Side-chain swaps in an antibody Fv directed at a bdelloid kinesin light chain

The target was a kinesin light chain from Bdelloidea, possibly a single domain of it: MGNYPKAFSYYGKALEIRQQSLPSNHPDLASSYNNIGFVHNDMGNYPEALSLHEKVLKIRQQSLPSNHRDLAQSYNNIGLVHENMGIYSKARTFYERAIQIAQQSLSSNHPKLQMLRNNLERVKNK

The starting binder was an antibody Fv: VH: QVQLVQSGAEVKKPGASVKVSCKASGYNFDDLDINWMRQAPGQGLEWMGWISSLYDKITYADKFQGRVTFTLDTSISTAYMELSRLRSDDTAVYYCARNFGLSLIGGLSKWGQGTLVTVSS VL: DVVMTQSPLSLPVTLGQPASISCRSSQSVTKGKGVNLLHWYLQKPGQSPQLLIYLVSARYWGVPDRFSGSGSGTDFTLKISRVEAEDVGVYYCMQTAQRPNTFGQGTKLEIK

Co-folded model of the target and the binder:
């Protein structure tokens, strides 16, 4: 069900619990920001979505190896927001970075790597 | 639990300024997203604006533009609201509040206790 | 600005009886994929406002299930199925779909 109030309620409550018990750069807080960022993107709140996904990227850069697939996911998520804004040059840049990172740990036939390539193709000639 | 603790009541003369503080506690976040409201005696609530370090944004309601300044000191988890050129109709209780879910989508989940500002000659 | 109009402004209620408060907006408070950005607060005597209901119908932590919200577009309702003494205070609706954010005038609920 595309019920954004229920999704937001679930993620918002989880965030409040985690903020009380976890340090500000904890991976579970990054997951919460990520989930809320998707809700914002889906609702068309693109500046808010970008801020949240950039926060996620910052946390993951500080805590994960440079070839970690969750870093690739964060770059991809920022690319998706720029694509929805119609800023295709930025979307392309972020998708290219996501692919560069994912290639370091995934096989060339991995479905996630193919999804990233499909994203790039969608915006490449725009 | 997250709590917002505001500075104490103030009595000011017309033309002065007042600065109200709002300190967040209850853990472990570097960012502040604070809304400011006021409530004149016997009146309803009025939104004055919002400041967010997460979104790097300040919004003032047009009515207060040019007289109000919001600032943050994230190192001590404190937001400030300064209102200048005070008039008697600025007498009100001033509230700070934080957003549910880091967005106004969910409304204002935590409120400070309020700060009475009285403007009289 | 979006004007939020509450009705009634004064609501005397007998303990144990239901109460209903209307909130109407001058413009749609819908944003994104049909989400209505409408929230309800209770300000008990001498206290700060507290969040009761967000996004029309979601209850915040600790809010009893006798409180419910409904509506869409421009017309919204808060209901209390059985009023208790602790429910006394002023109820406000608030929209966050358009800046500046705006509150209704308030509905003062009293026990008669």
């Amino acid at each position: 069900m595309g019920n954004y109030p229920k999704a937001f309620s679930y993620y918002g409550k989880a965030l409040e619990i985690r903020q009380q018990s976890l340090p500000s750069n904890h991976p579970d807080l990054a997951s919460s920001y990520n989930n809320i960022g998707f809700v914002h993107n889906d609702m068309g709140n693109y500046p808010e979505a970008l801020s949240l996904h950039e926060k996620v990227l910052k946390i993951r850069q500080q805590s994960l190896p440079s070839n970690h697939r969750d870093l690739a996911q964060s770059y991809n998520n920022i690319g998706l927001v720029h694509e929805n804004m119609g800023i295709y040059s930025k979307a392309r840049t972020f998708y290219e970075r996501a692919i560069q990172i994912a290639q370091q740990s995934l096989s060339s036939n991995h479905p996630k790597l193919q999804m990233l390539r499909n994203n790039l193709e969608r915006v490449k000639n725009k | 639990q997250v709590q917002l603790v505001q500075s104490g009541a103030e009595v000011k003369k017309p033309g002065a300024s007042v600065k109200v503080s709002c300190k967040a506690s209850g853990y472990n976040f570097d960012d502040l997203d604070i809304n400011w409201m006021r409530q004149a005696p016997g009146q309803g609530l009025e939104w004055m604006g919002w400041i967010s370090s997460l979104y790097d944004k300040i919004t003032y309601a047009d009515k207060f533009q040019g007289r109000v300044t919001f600032t943050l000191d994230t190192s001590i988890s404190t937001a400030y609201m300064e209102l200048s050129r005070l008039r008697s109709d600025d007498t009100a209780v001033y509230y700070c509040a934080r957003n549910f879910g880091l967005s106004l989508i969910g409304g204002l989940s935590k409120w400070g206790q309020g700060t009475l500002v009285t403007v009289s000659s | 600005d979006v004007v939020m109009t509450q009705s009634p402004l004064s609501l005397p209620v007998t303990l144990g009886q239901p109460a209903s408060i209307s909130c109407r907006s001058s413009q749609s408070v819908t944003k994104g994929k049909g989400v209505n950005l409408l929230h309800w607060y209770l300000q008990k005597p001498g206290q700060s406002p507290q969040l009761l209901i967000y996004l029309v119908s979601a209850r915040y932590w600790g809010v009893p299930d006798r409180f419910s919200g409904s509506g869409s577009g421009t017309d919204f309702t808060l209901k209390i199925s059985r009023v208790e003494a602790e429910d006394v205070g002023v109820y406000y609706c608030m929209q966050t779909a358009q800046r500046p954010n705006t509150f209704g005038q308030g509905t003062k609920l009293e026990i008669k």

The site lay mostly on helices. Phe8, Gly12, Leu15 and Met43 offered nonpolar surface, while Lys6, Lys13, Glu16, Glu48 and Lys55 supplied charges, and loops around Ser24 and Gly44 completed it. Binder residues are marked VH or VL and target residues carry no chain label; numbering is sequential along each chain and follows no antibody scheme. All structures and effects on binding were computed, not measured, and may be mistaken. Each trial modified the best design so far, the incumbent, and was compared with it.

The first trial made the swap VH G101Q in CDR-H3, where the glycine had only grazed Phe8, Gly12, Leu15 and Ile36. It was predicted to be harmful, and the starting design stayed. The variant could not be placed reliably on the target. A glycine so near a helix face may leave too little room for a glutamine side chain.

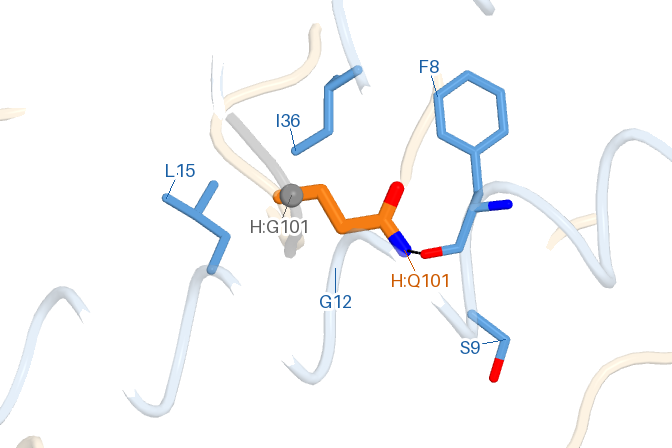
VH G101Q near Phe8, Gly12, Leu15 and Ile36, with the old side chain in gray, the new one in orange and target residues in blue. These views use one predicted model apiece and draw its polar contacts as dashes; the text follows the consensus of the predictions, so the two can differ.

The second trial tested VL V35R in CDR-L1, whose valine rested against Tyr4 and Met43. The swap was predicted to be harmless but of no benefit, and was not retained. Arginine met the same two residues, although VL Lys33 lost its contact with Tyr4. The aliphatic stem of arginine probably stood in for the valine.

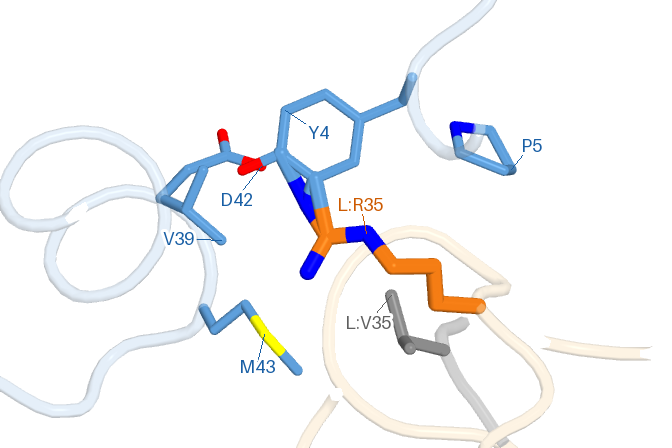
VL V35R beside Tyr4, Asp42 and Met43.

In the third trial, VL L55D replaced a CDR-L2 leucine that lay against Pro5 and Phe8. The prediction was that this would harm binding, so leucine remained. No dependable bound structure emerged, but a short carboxylate is costly to strip of water and was presumably a poor partner for two nonpolar rings.

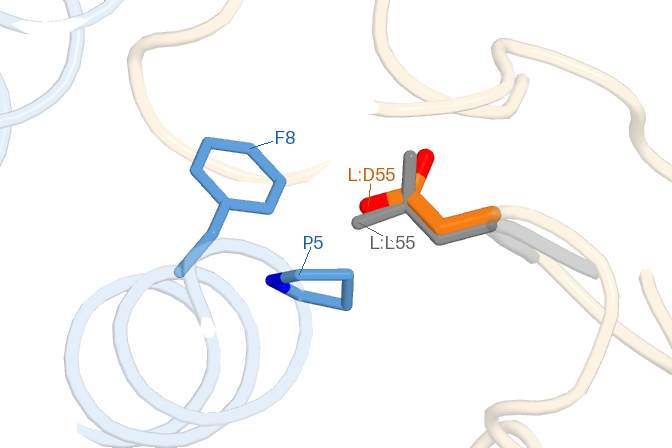
VL L55D laid onto the earlier design's pose, with Pro5 and Phe8.

The fourth trial paired VH D31S with VH F100Y. The aspartate in CDR-H1 had formed a salt bridge with Lys55, and the phenylalanine in CDR-H3 had covered Phe8, Gly12, Lys13 and Glu16. Together the swaps were predicted to be harmful and were dropped. The variant's position on the target was uncertain; the missing charge, the added hydroxyl or both could have been responsible.

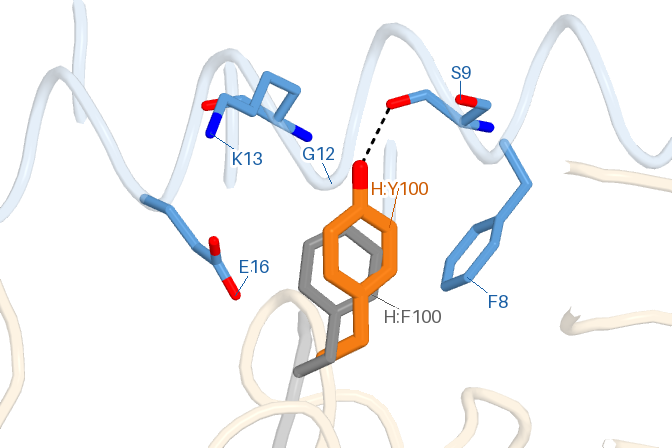
VH F100Y among Phe8, Gly12, Lys13 and Glu16.

The fifth trial introduced VL A58E in CDR-L2, where alanine had made no lasting contact. This was predicted to be very helpful, and the variant became the incumbent. Glutamate lay against Pro5, Lys6 and Ser9 and formed a salt bridge with Lys6, so it likely supplied both the reach and the complementary charge that alanine lacked. Elsewhere, the backbone of VL Arg59 gained a hydrogen bond to Lys13, and CDR-H1 rearranged its contacts around Gln19, Gln20 and Ser24.

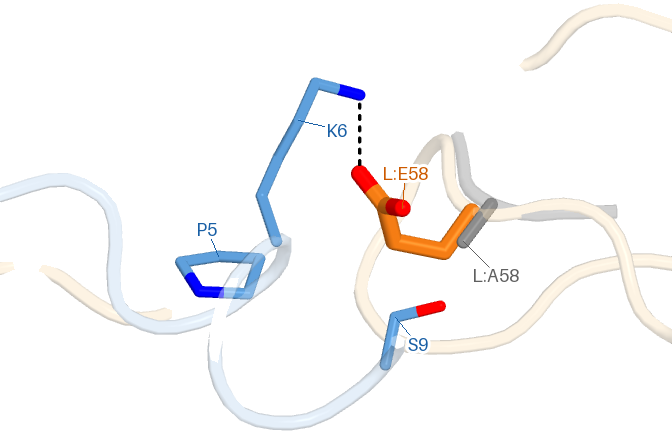
VL A58E beside Pro5, Lys6 and Ser9.

The sixth trial combined VH G101N with VL G32E. The first glycine still skimmed Phe8, Gly12, Leu15 and Ile36, and the second, in CDR-L1, just reached Met43. Predicted to be harmful, the pair was set aside. Asparagine pressed against Phe8 and Gly12 while neighbouring VH Leu102 lost Leu15, and glutamate found no steady partner. Crowding at VH position 101 would agree with the first trial, although the two swaps were not separated.

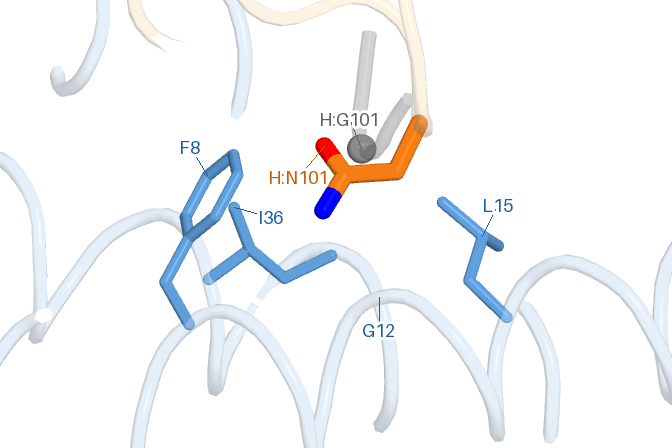
VH G101N near Phe8, Gly12, Leu15 and Ile36.

The seventh trial, VH R98H, changed a CDR-H3 arginine that hydrogen-bonded to Gln19. A strongly harmful effect was predicted, and arginine was kept. No trustworthy pose was obtained. Histidine is shorter and mostly uncharged, so it may have failed to reach Gln19 or to support the base of the loop.

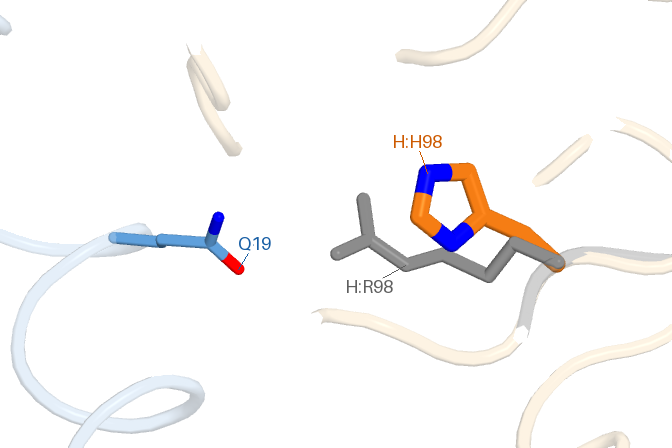
VH R98H laid onto the earlier design's pose, with Gln19.

The eighth trial made VH F100W, at a ring that then touched Phe8, Ser9, Gly12, Lys13 and Glu16. The swap was predicted to be very harmful and was discarded. Tryptophan kept all of these but Ser9, while VL Glu58 also lost Ser9 and VL Arg59 lost its bond to Lys13. The larger ring may have nudged CDR-L2 away from the helix.

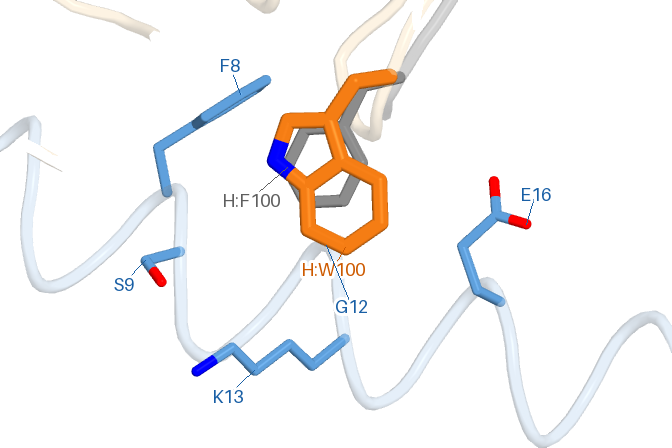
VH F100W among Phe8, Ser9, Gly12, Lys13 and Glu16.

The ninth trial joined VH I105L and VH G106L in CDR-H3. Isoleucine had contacted Phe8, His40 and Met43, whereas glycine had scarcely met Phe8. The pair was predicted to be helpful, and both swaps entered the incumbent. Both leucines lay against Phe8, and VH Leu105 kept His40 but not Met43. VH Phe100 gave up Phe8, and VH Tyr55 gained a hydrogen bond to His40. Fuller nonpolar cover of Phe8 was a plausible cause, though neither swap could be credited alone.

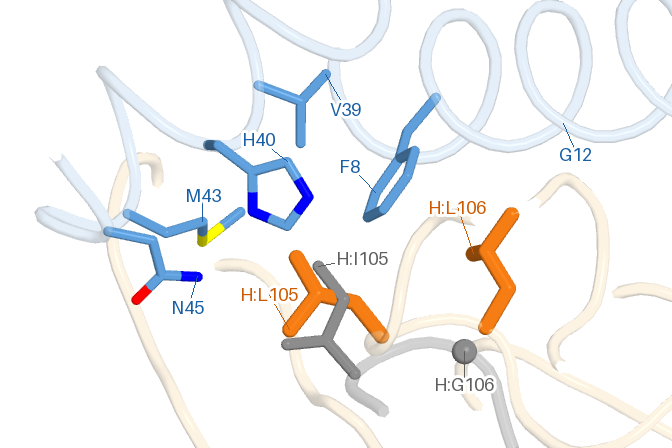
VH I105L and VH G106L with Phe8, His40, Met43 and Asn45.

In the tenth trial, VH D30H replaced a CDR-H1 aspartate that touched Ser24 and hydrogen-bonded to it. The change was predicted to be harmful, leaving the incumbent in place. Histidine held no steady contact, and VH Tyr55 lost His40 and Leu52, although some contacts formed elsewhere. The compact carboxylate probably suited this loop serine better than an imidazole ring did.

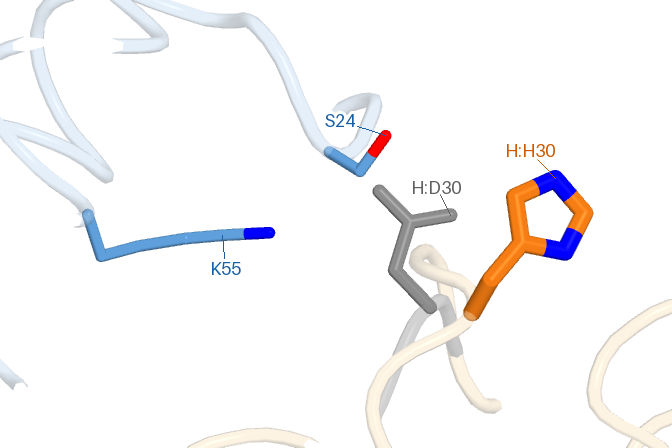
VH D30H near Ser24 and Lys55.

The eleventh trial tested VH F100Y alone, with the phenylalanine now resting on Gly12, Lys13 and Glu16. It was predicted to be very harmful and was not adopted. Tyrosine hydrogen-bonded to the backbone of Ser9 and Lys13 and stayed against Gly12 and Glu16, but VH Tyr55 lost His40 and VH Lys57 lost a salt bridge with Glu48. The new bonds may not have repaid the cost of burying a hydroxyl against the helix.

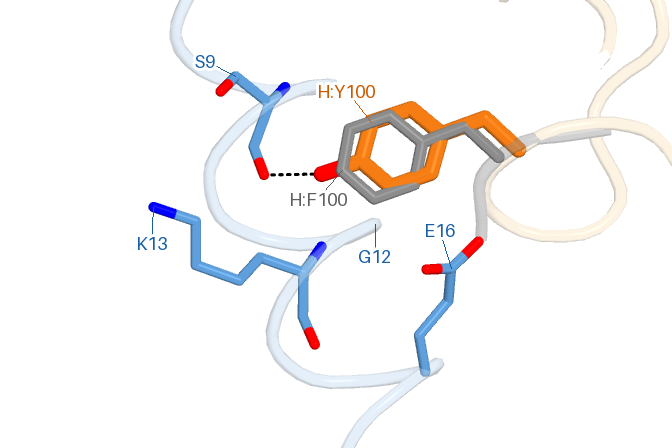
VH F100Y beside Ser9, Gly12, Lys13 and Glu16.

The twelfth trial made two swaps in CDR-L2, VL E58V and VL W61Y. Glutamate had paired with Lys6 and touched Ser9, and tryptophan had spanned Lys13, Glu16 and Ile17. The predicted harm was large, and neither swap was kept. Valine reached only Pro5, and tyrosine only Lys13. Loss of the salt bridge and a smaller aromatic surface could both have contributed, in unknown shares.

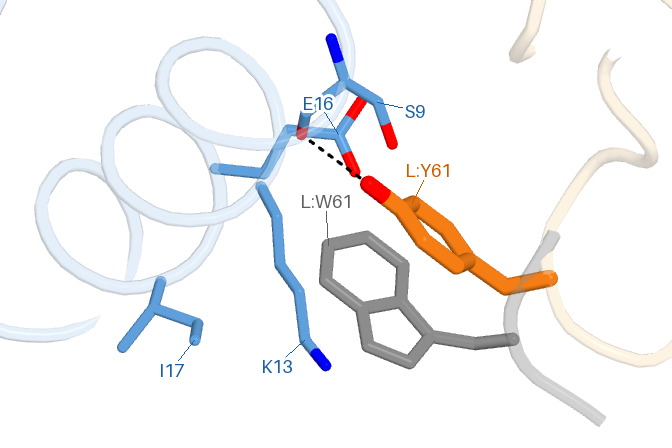
VL W61Y near Lys13, Glu16 and Ile17.

The thirteenth trial placed VL G32I where glycine had lightly brushed Asp42 and Met43. This was predicted to be harmful, so glycine stayed. Isoleucine made only glancing contact with Met43 and Gly44, while CDR-H2 lost contacts with His40 and Leu52. A branched side chain may have constrained CDR-L1 while offering little packing in return.

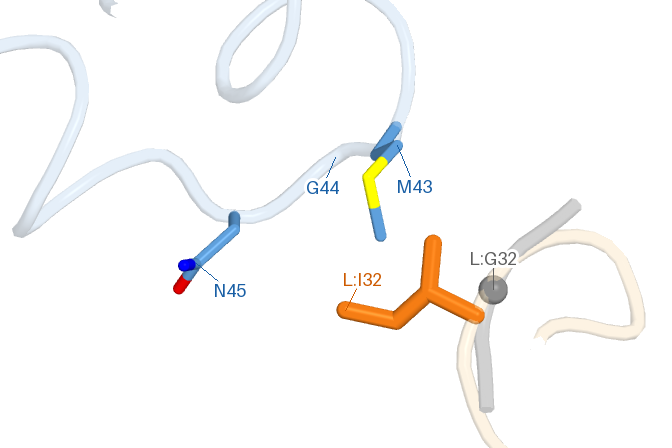
VL G32I with Met43, Gly44 and Asn45, the old binder laid onto the new pose.

The fourteenth trial placed VL G32F at the same glycine bordering Asp42 and Met43. The swap was predicted to be helpful and was carried forward. The ring settled against Met43, Gly44 and Asn45, and VH Tyr55 gained a hydrogen bond to Glu48. CDR-H2 lost the same contacts as with isoleucine, so those losses did not explain the difference. A flat ring seemed able to lie along this loop as isoleucine and glutamate had not.

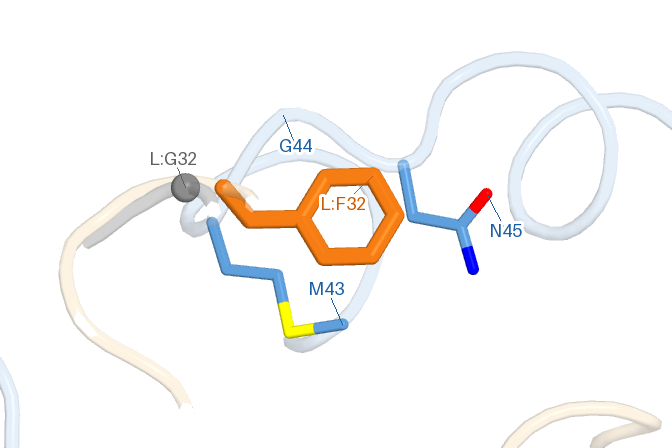
VL G32F with Met43, Gly44 and Asn45, the old binder laid onto the new pose.

The fifteenth trial applied VH F100Y to this new incumbent, whose phenylalanine still touched Gly12, Lys13 and Glu16. Tyrosine was again predicted to be harmful and was rejected. It bonded to the backbone of Ser9 and Lys13 as before, while VL Glu58 lost Ser9 and VL Arg59 lost its bond to Lys13. Tryptophan had brought these losses too, suggesting little room for anything larger than phenylalanine.

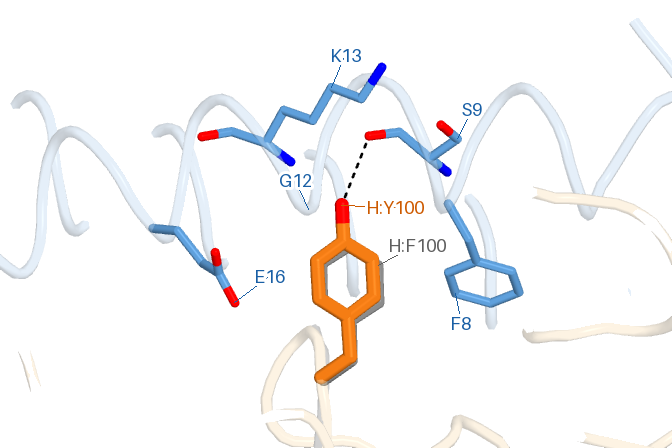
VH F100Y among Phe8, Ser9, Gly12, Lys13 and Glu16.

The best design overall came from the fourteenth trial and carried VL A58E, VH I105L, VH G106L and VL G32F. It was predicted to bind far better than the start, with a confidently modelled interface: VH: QVQLVQSGAEVKKPGASVKVSCKASGYNFDDLDINWMRQAPGQGLEWMGWISSLYDKITYADKFQGRVTFTLDTSISTAYMELSRLRSDDTAVYYCARNFGLSLLLGLSKWGQGTLVTVSS VL: DVVMTQSPLSLPVTLGQPASISCRSSQSVTKFKGVNLLHWYLQKPGQSPQLLIYLVSERYWGVPDRFSGSGSGTDFTLKISRVEAEDVGVYYCMQTAQRPNTFGQGTKLEIK

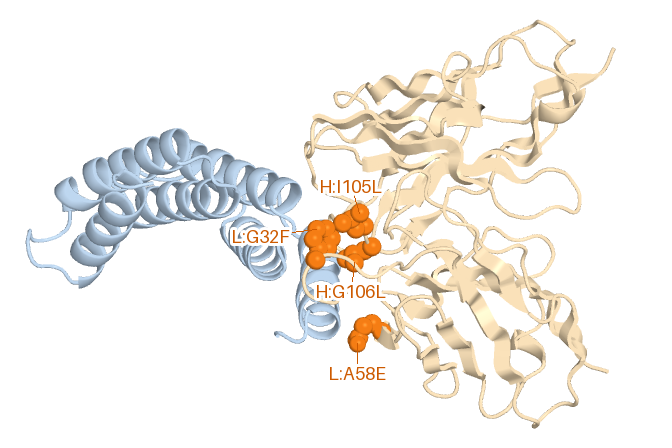
The whole final complex, with the target in pale blue, the binder in pale orange and side chains that differ from the start as orange spheres.

For this target, the predictions favored a closely fitted nonpolar centre with matched polar groups around it. At the centre they favored phenylalanine at VH 100 against Gly12, Lys13 and Glu16, glycine at VH 101, and leucine at VL 55 over Pro5 and Phe8. Leucines at VH 105 and 106 were favored as a pair, lying against Asn45 and Phe8 respectively in the final model. Around these, the preferred residues were glutamate at VL 58 for Lys6, arginine at VH 98, aspartate at VH 30 for Ser24, and phenylalanine at VL 32 along Met43 to Asn45. VH Asp31 at Lys55 and VL Trp61 over Lys13 and Ile17 also appeared worth keeping, though each was changed only alongside another swap, while VL 35 accepted valine or arginine. The predictions disfavored larger side chains at VH 100 or 101, even when new hydrogen bonds formed, as well as aspartate at VL 55, histidine at VH 30 or 98, and isoleucine at VL 32.